Designing an antibody Fv against a helix-turn-helix protein

The target is a Cro/C1-type helix-turn-helix DNA-binding protein from Actinocrispum wychmicini, or possibly one domain of it. The site spans a helix, the loop that follows it, and a stretch nearer the C-terminus.

Target sequence: MLLLCHAVRMEMRDLQARIAENIKVLLAITGIRTQAALARGLGWEAAKITRLLQGKQEWTLSDIVTVGEAFRLDDPFLLTRPVTEVVGAIAPVATVNRQVTEADTRQ

Starting Fv: VH: QVQLQQSGAELVKPGASVKLSCKASGYTFTGHAMYWVKQRPGQGLEWIGEIEPDAGSTNFNEKFKSKATLTVDKSSSTAYMQLSSLTSEDSAVYYCTRLDYRGYWGQGTLVTVSA VL: DIQMTQSPASLSVSVGETVTITCRASENLGAYLAWYQQKQGKSPQLLVYAASNLADGVPSRFSGSGSGTQYSLKINSLQSEDFGSYYCQHFKDLSITFGGGTKLEIK

Predicted structure:
């Protein structure tokens, strides 16, 4: 119980790694297949995406919002949450109309 | 309605090449990677490779790197796979698919290499 | 290369039974796992993506679970339309491997 304050400091590194991993999973399961395609869609240099995904550059709040919008997340800060929550947000249970989350009508 | 419509069955001789097509409709073709999968009769599934239609970038299973060539025609929303130097080991059904969370697959193209 | 070992290779069962199919990977896959169903003479169909998320239109009697190196597909109260072959598939590190498959036959 008295160890809770110590655990907070370790979450900072884990949070940055979680964002990167969640984005890798989203790239793999959505139509944005590659890092280069994501960079083009964001108007970013490909090297920036690479550094962020490799953990050589930290995600800013602006970066998180921009990427979350590219994946059409209602809340871009879901990218800081466990992967099951992030994935669930783009593919809700089977009774939901998937046409809104499919890029075909938006692109 | 999303569709991946594949070309018809092929009967070819060993040593020849064949070019298979996969015409996509009902979605933005350049927004999604296209994957190719091999299935020999009575056997499991093998990934061949993928192409990102926007840039033309490809990624292959090492086993198929010298066997398969992947291309696209963006104006017709069609993906192609050419198989070269055919042998009896290449006799299989070949699928195109998106392999994403929506899970669309073509109907498959049977290739028979007859000695 | 990530090795995928799927078991059992075949299973003979009756309608109404509960079935569990397993997939083991040679390394940690995280959420990079999917399950497919292939009915005889048909194309494969996605059942589960990101280890535990049901694809659109998949009945709730199907469920995926697991993490790390061990994953399972469970079919509760098997129906006659569920007979066919089942494959696990990883998609980690821009690499794709299918498991060897499980043939589910009517008893």
């Amino acid at each position: 119980m008295l160890l809770l304050c110590h655990a907070v400091r370790m979450e900072m590194r884990d949070l940055q790694a979680r964002i990167a991993e969640n984005i890798k999973v989203l790239l793999a399961i959505t139509g944005i297949r590659t890092q280069a395609a994501l960079a083009r869609g964001l108007g970013w240099e490909a090297a920036k995406i690479t550094r962020l995904l490799q953990g050589k550059q930290e995600w800013t709040l602006s970066d998180i919002v921009t990427v979350g919008e590219a994946f059409r997340l209602d809340d871009p800060f879901l990218l800081t949450r466990p992967v099951t929550e992030v994935v669930g947000a783009i593919a809700p249970v089977a009774t939901v109309n998937r046409q809104v989350t499919e890029a075909d009508t938006r692109q | 309605q999303v569709q991946l419509q594949q070309s018809g069955a092929e009967l070819v001789k060993p040593g020849a090449s064949v070019k298979l097509s996969c015409k996509a409709s009902g979605y933005t073709f350049t927004g999604h990677a296209m994957y190719w999968v091999k299935q020999r009769p009575g056997q499991g599934l093998e990934w061949i490779g993928e192409i990102e239609p926007d840039a033309g970038s490809t990624n292959f299973n090492e086993k198929f790197k010298s066997k398969a060539t992947l291309t696209v025609d963006k104006s017709s929303s069609t993906a192609y796979m050419q198989l070269s130097s055919l042998t009896s080991e290449d006799s299989a059904v070949y699928y195109c698919t998106r392999l994403d969370y929506r899970g669309y697959w073509g109907q498959g193209t049977l290739v028979t290499v007859s000695a | 290369d990530i090795q995928m070992t799927q078991s059992p290779a075949s299973l003979s069962v009756s309608v109404g039974e509960t079935v569990t199919i397993t997939c083991r990977a040679s390394e940690n896959l995280g959420a990079y796992l999917a399950w497919y169903q292939q009915k005889q003479g048909k194309s494969p169909q996605l059942l589960v993506y990101a280890a535990s998320n049901l694809a659109d239109g998949v009945p709730s009697r199907f469920s995926g679970s697991g993490s790390g190196t061990q994953y399972s597909l469970k079919i509760n109260s098997l129906q006659s339309e569920d007979f066919g072959s089942y494959y696990c598939q990883h998609f980690k590190d821009l690499s794709i491997t299918f498991g060897g498959g499980t043939k589910l036959e009517i008893k």

Structures and binding effects here are all model predictions and should not be taken for laboratory measurements. Numbering runs sequentially along each chain. Antibody residues are marked VH or VL, and unmarked residues are the target's. Each trial modifies the working design, the best Fv so far.

Does VL N53F weaken or strengthen binding? The model says it strengthens it. In CDR-L2, VL Asn53 rests against Val87, while the phenylalanine reaches Thr84 and Gly88 too. A flat, nonpolar ring probably suits this helix surface, where glycine leaves room for a close approach. The substitution enters the working design.

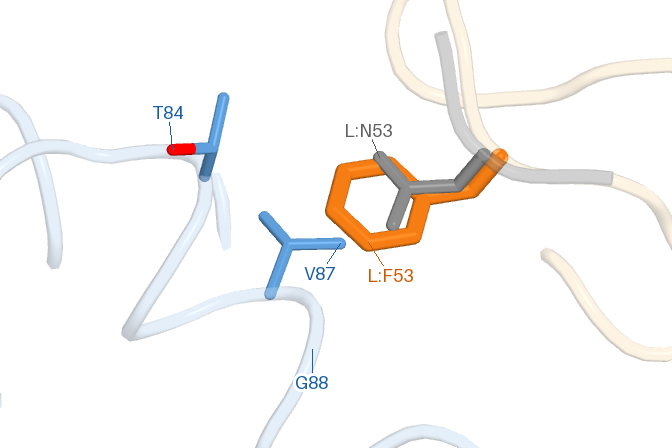
VL N53F beside Thr84, Val87 and Gly88, with the old side chain gray, the new one orange and the target blue. These views use one predicted model apiece and draw its polar contacts as dashes; some don't hold up in repeat predictions, and the text doesn't count them.

Does a variant with VH Y101F, VL Y32G and VL F53H outperform the working design? No, it is predicted to do far worse, and no reliable binding pose emerges. VH Tyr101 lay against Thr30, Ala91 and Pro92, and VL Tyr32 hydrogen-bonded to Glu21 while covering Val25 and Ala28. Glycine can do neither of that VL tyrosine's jobs, and histidine makes VL position 53 more polar, but the blame cannot be divided.

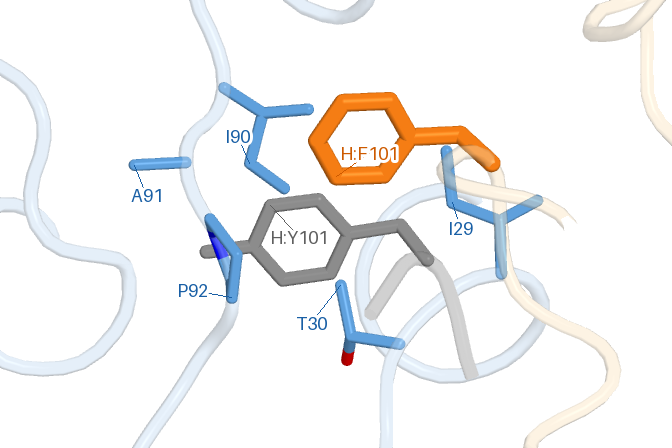
VH Y101F with target Ile29, Thr30, Ile90, Ala91 and Pro92.

How do VH Y101P, VL Y32S and VL S95T affect affinity? Predicted affinity falls sharply, again without a trustworthy pose. VH Tyr101 formed a backbone hydrogen bond with Ile29, and proline has no amide hydrogen to offer. Serine is probably too short to replace the ring of VL Tyr32, while VL Ser95 only grazed Arg33. Losing either tyrosine could be responsible.

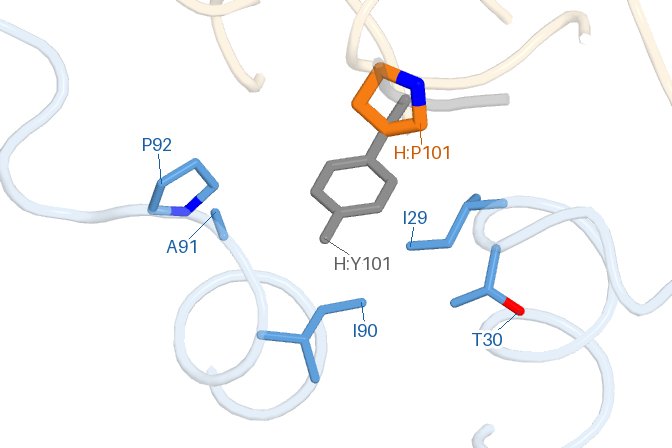
VH Y101P, laid onto the earlier design's pose, with target Ile29, Thr30, Ile90, Ala91 and Pro92.

Does VH L99N leave binding intact? Yes, predicted binding is essentially untouched. Neither side chain at this CDR-H3 position holds a steady contact with the target. The pose moves, with VH Tyr101 trading Pro92 for Ala94, but gains and losses seem to cancel, and the leucine stays.

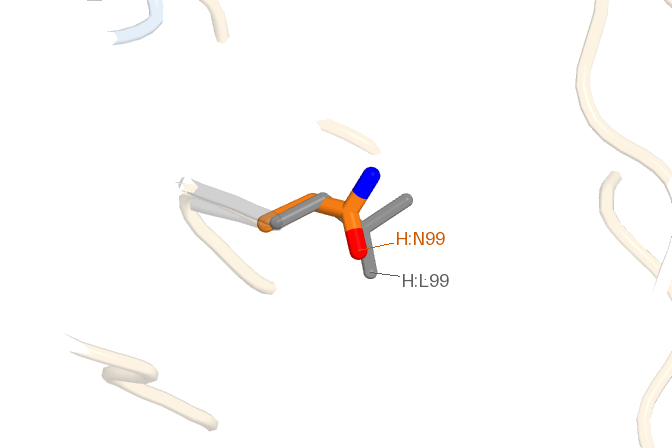
VH L99N, with the old binder laid onto the new pose and no target residue near enough to draw.

Do VH H32P, VH A33F and VH E52D weaken or strengthen binding? Together they are predicted to strengthen it. In CDR-H1, VH Phe33 keeps the alanine's backbone hydrogen bond to Gly31 and spreads its ring over Ile32, Arg33 and Thr34. VH Pro32 leans on Gly31, giving up the histidine's bond to the Thr30 backbone, and the shorter VH Asp52 leaves Ala37 but keeps the salt bridge to Arg40. Fuller coverage of the loop is a plausible reason, though the pose also shifts and no substitution is isolated. All three carry forward.

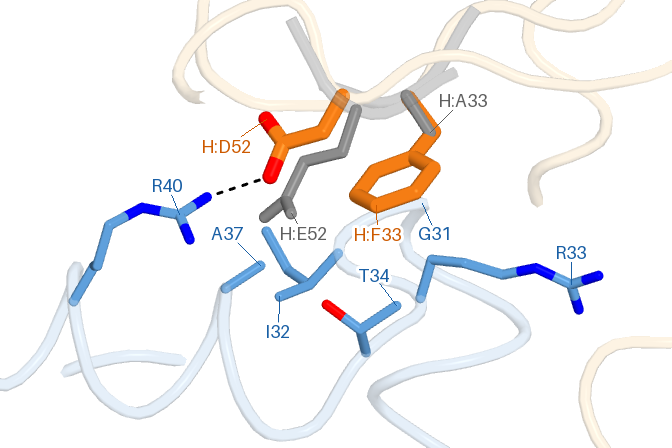
VH A33F and VH E52D with target Gly31, Ile32, Arg33, Thr34, Ala37 and Arg40.

Does VL L94D improve on the working design? No, predicted binding is far weaker. VL Leu94, in CDR-L3, lies against Arg33 and hydrogen-bonds to it through its own backbone, whereas the aspartate hardly reaches it. An acid beside an arginine looks attractive, but this spot seems to need nonpolar contact more than another charge.

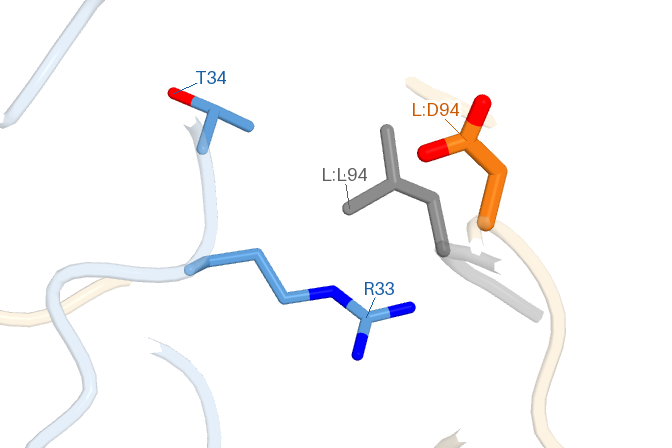
VL L94D with target Arg33 and Thr34.

What does VL S95D do to affinity? It has no discernible effect in the model. Serine and aspartate both merely brush Arg33, and no salt bridge forms. Elsewhere VL Asp56 picks up Pro92 without evident benefit, so the working design is unchanged.

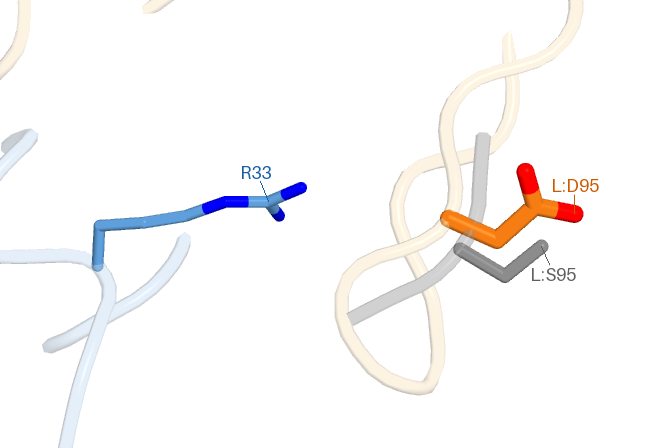
VL S95D with target Arg33.

Does binding survive VH P32H, VL F53T and VL L94G? No, it is predicted to be severely impaired, with no dependable pose. Threonine removes the ring covering Thr84, Val87 and Gly88, glycine removes the side chain on Arg33, and histidine replaces the proline against Gly31. Stripping nonpolar contact from separate patches may be too much, though the individual costs are unknown.

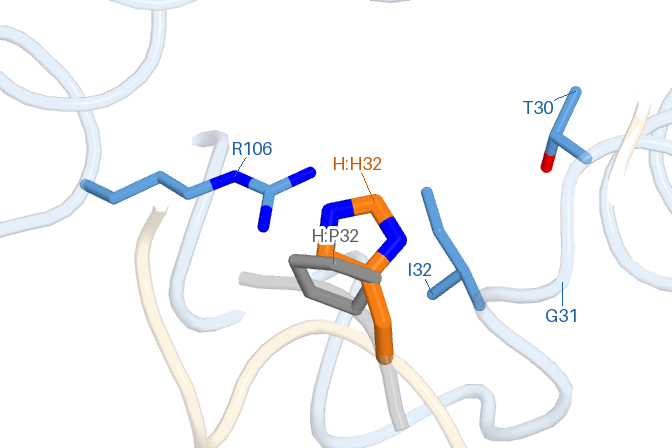
VH P32H with target Thr30, Gly31, Ile32 and Arg106.

Do VH Y101F and VL A31V make binding weaker or stronger? Stronger, by prediction. VL Val31, in CDR-L1, keeps the alanine's contact with Val25 and adds Val83, bridging two nonpolar side chains. VH Phe101 retains Ile29, including the backbone bond, and Thr30, but loses Ile90 and the hydrogen bond to Ala94. The tyrosine hydroxyl thus appears dispensable here, although either substitution could supply the gain. Both are kept.

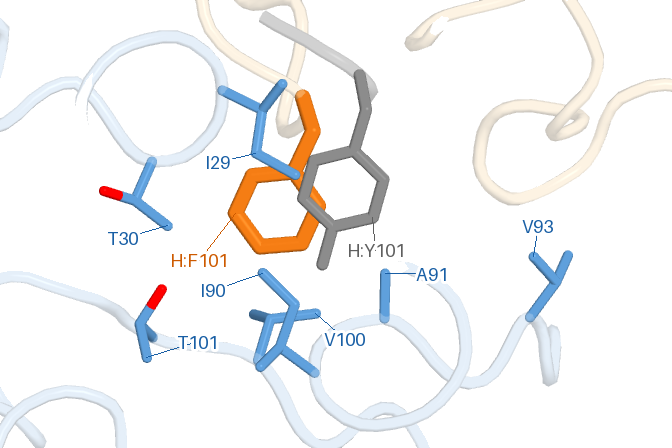
VH Y101F with target Ile29, Thr30, Ile90, Ala91, Val93, Val100 and Thr101.

Does the variant carrying VH R102N, VH Y104A and VL F53W beat the working design? No, it falls far short in predicted binding. The tryptophan touches the same residues as VL Phe53. In CDR-H3, VH Arg102 sat near the like-charged Arg98 and VH Tyr104 skimmed Glu102, and neither replacement makes steady contact. These contacts do not explain so large a loss.

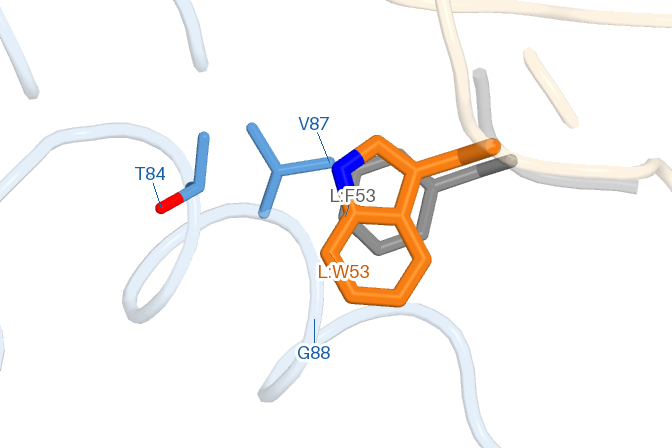
VL F53W with target Thr84, Val87 and Gly88.

How does affinity respond to VH E50Y with VL I96Q? Computed affinity drops steeply. VH Glu50, in CDR-H2, forms a salt bridge with Arg33, and tyrosine can touch that arginine but cannot balance its charge. VL position 96 stays marginal as either residue. The pose shifts and VL Leu94 also lets go of Arg33, so a disrupted arginine site is a likely cause.

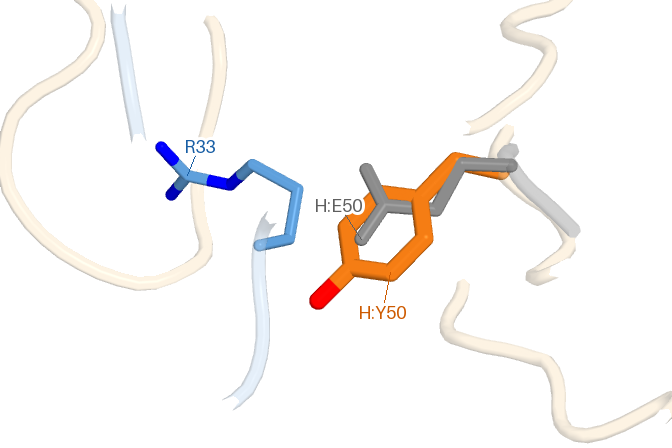
VH E50Y with target Arg33.

Does VH R98A leave binding intact? No, the model expects weaker binding. Neither residue contacts the target steadily, yet the pose shifts and VL Tyr32 loses its hydrogen bond to Glu21. VH Arg98 sits at the base of CDR-H3 and may help hold that loop in shape.

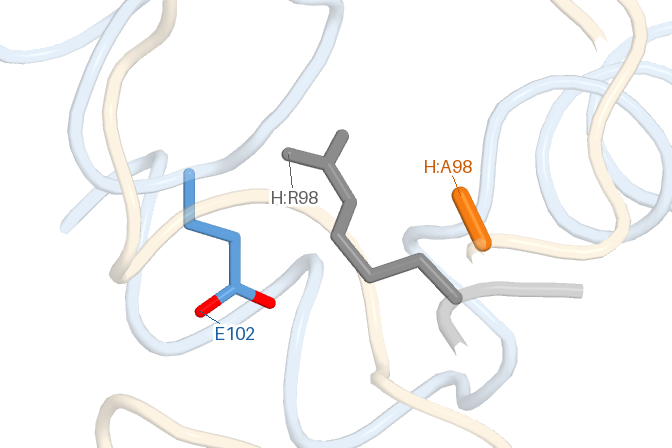
VH R98A with target Glu102.

Do VH T28M, VH E50Y and VL L94W weaken or strengthen binding? They greatly weaken it in the prediction. VH Tyr50 has no stable contact, so the Arg33 salt bridge is gone again. VL Trp94 covers Arg33 and Thr34 but lacks the leucine's backbone bond, and VH Met28 exchanges the threonine's contact with Ala103 for a faint one with Arg106. The salt bridge is a recurring suspect, though never removed alone.

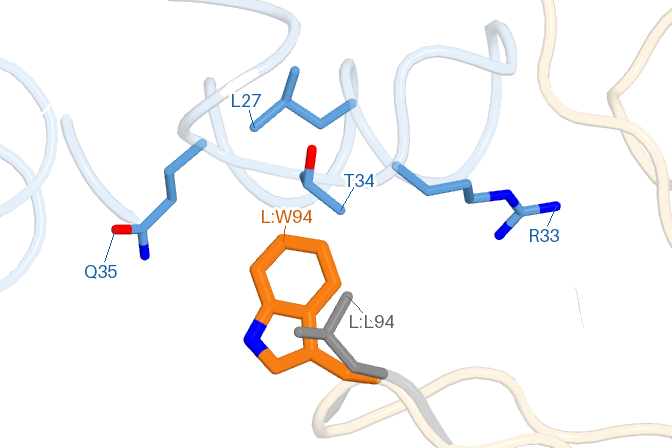
VL L94W with target Leu27, Arg33, Thr34 and Gln35.

Does VL L94Q outperform the working design? No, it is predicted to underperform. Glutamine preserves the backbone hydrogen bond to Arg33 but loses the leucine's close packing, and the pose moves. With the larger loss for aspartate, this suggests that the nonpolar side chain matters in its own right.

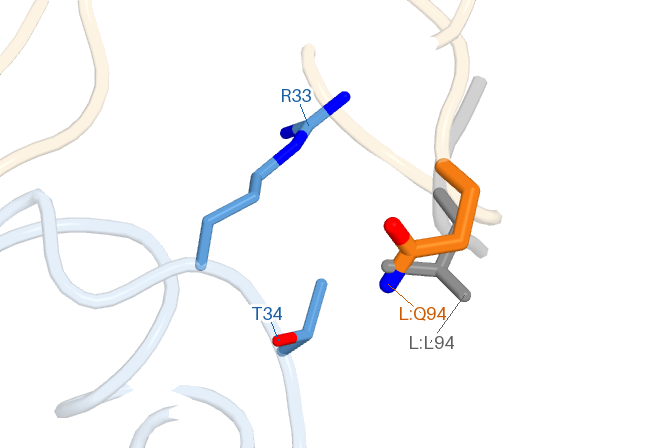
VL L94Q with target Arg33 and Thr34.

What effect do VH F33M and VL F53H have on affinity? Modelled affinity decreases greatly. VH Met33 holds on to Arg33 and the Gly31 backbone but loses Ile32 and Thr34, while VL His53 keeps Thr84 and Val87 but loses Gly88. Each covers less than the phenylalanine it replaces, which probably contributes, in unknown shares.

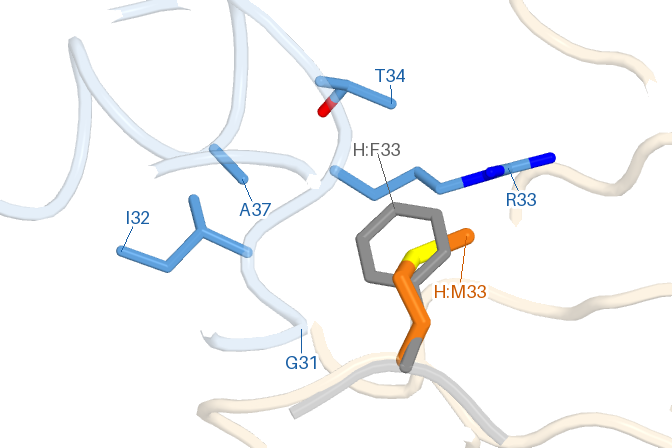
VH F33M with target Gly31, Ile32, Arg33, Thr34 and Ala37.

Is binding preserved with VH R98Y? No, predicted binding is impaired. The pose shifts, with no lasting target contact from either side chain. Since a small replacement and a large one both do worse, bulk alone seems insufficient, and the arginine's charge or hydrogen bonding may matter indirectly.

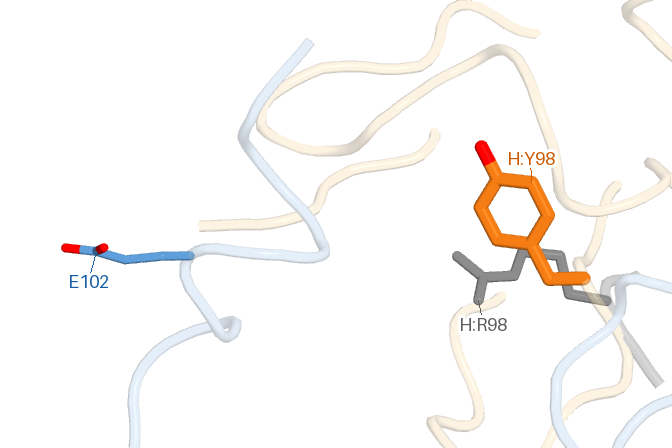
VH R98Y with target Glu102.

Does VH L99N weaken or strengthen binding in the current working design? It is predicted to strengthen it. The leucine only grazes Ala28, whereas VH Asn99 settles against Arg33 and makes a backbone hydrogen bond with Gly31. VH Phe33 gains Ala37 and VL Leu94 gains Thr34, though some contacts go, including the backbone bond from VH Phe101 to Ile29. This substitution was neutral earlier, so its value apparently depends on those adopted since. It is kept.

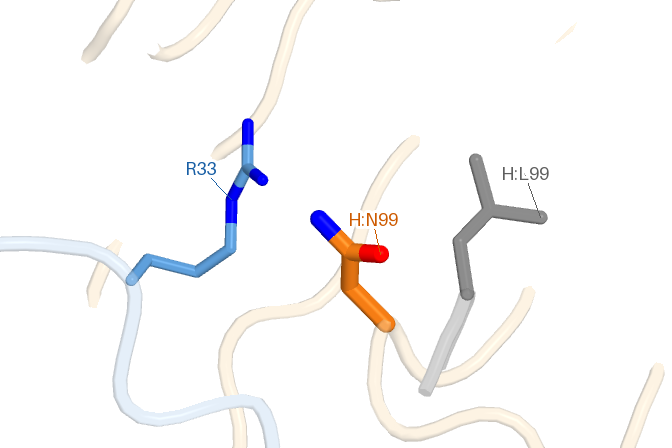
VH L99N with target Arg33.

Does VH P32R do better than the working design? No, its predicted binding is weaker. The proline now only brushes Thr30 and Gly31, while the arginine bonds to the Thr30 backbone and presses on Gly31. However, the pose shifts, VH Asn99 loses its bond to Gly31, and VH Phe33 leaves Ala37. Those losses may outweigh the gains, which include a restored bond between VH Phe101 and Ile29.

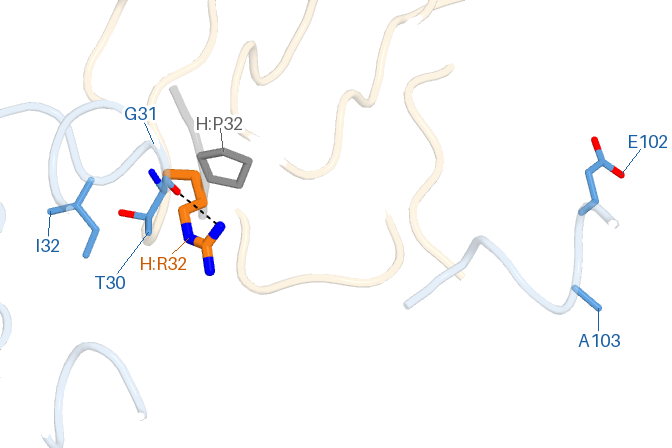
VH P32R with target Thr30, Gly31, Ile32, Glu102 and Ala103.

The best design overall carries VH H32P, A33F, E52D, L99N and Y101F, with VL A31V and N53F. It is predicted to bind far better than the starting Fv, and its interface is modelled with confidence.

Final Fv: VH: QVQLQQSGAELVKPGASVKLSCKASGYTFTGPFMYWVKQRPGQGLEWIGEIDPDAGSTNFNEKFKSKATLTVDKSSSTAYMQLSSLTSEDSAVYYCTRNDFRGYWGQGTLVTVSA VL: DIQMTQSPASLSVSVGETVTITCRASENLGVYLAWYQQKQGKSPQLLVYAASFLADGVPSRFSGSGSGTQYSLKINSLQSEDFGSYYCQHFKDLSITFGGGTKLEIK

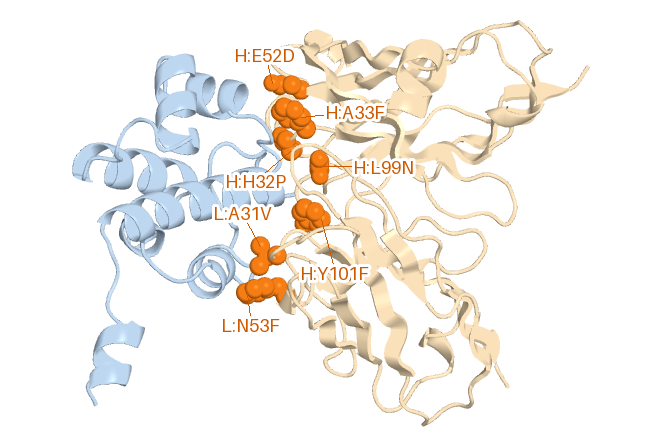
The final complex, with the target pale blue, the binder pale orange and side chains that differ from the start as orange spheres.

The predictions favor a binder that surrounds the loop from Gly31 to Thr34, especially Arg33. That means an acid at VH 50 for the salt bridge, leucine at VL 94 and phenylalanine at VH 33 for packing, and, in that setting, asparagine at VH 99. The backbones of VH 33 and VH 99 bond to Gly31, while aspartates at VH 52 and VH 54 pair with Arg40.

On the helices, they favor mostly nonpolar cover: VL Phe53 over Thr84, Val87 and Gly88, VL Val31 between Val25 and Val83, and VL Phe91 and VH Phe101 against Ile29. VL Tyr32 covers Val25 and Ala28 while hydrogen-bonding to Glu21.

They argue against polar or acidic side chains at VL 94, arginine in place of VH Pro32, and replacing VH Arg98, even though it makes no steady contact. Shrinking VL Tyr32, swapping either VH Phe33 or VL Phe53, and removing the acid at VH 50 also look best avoided, although that evidence comes only from combined substitutions.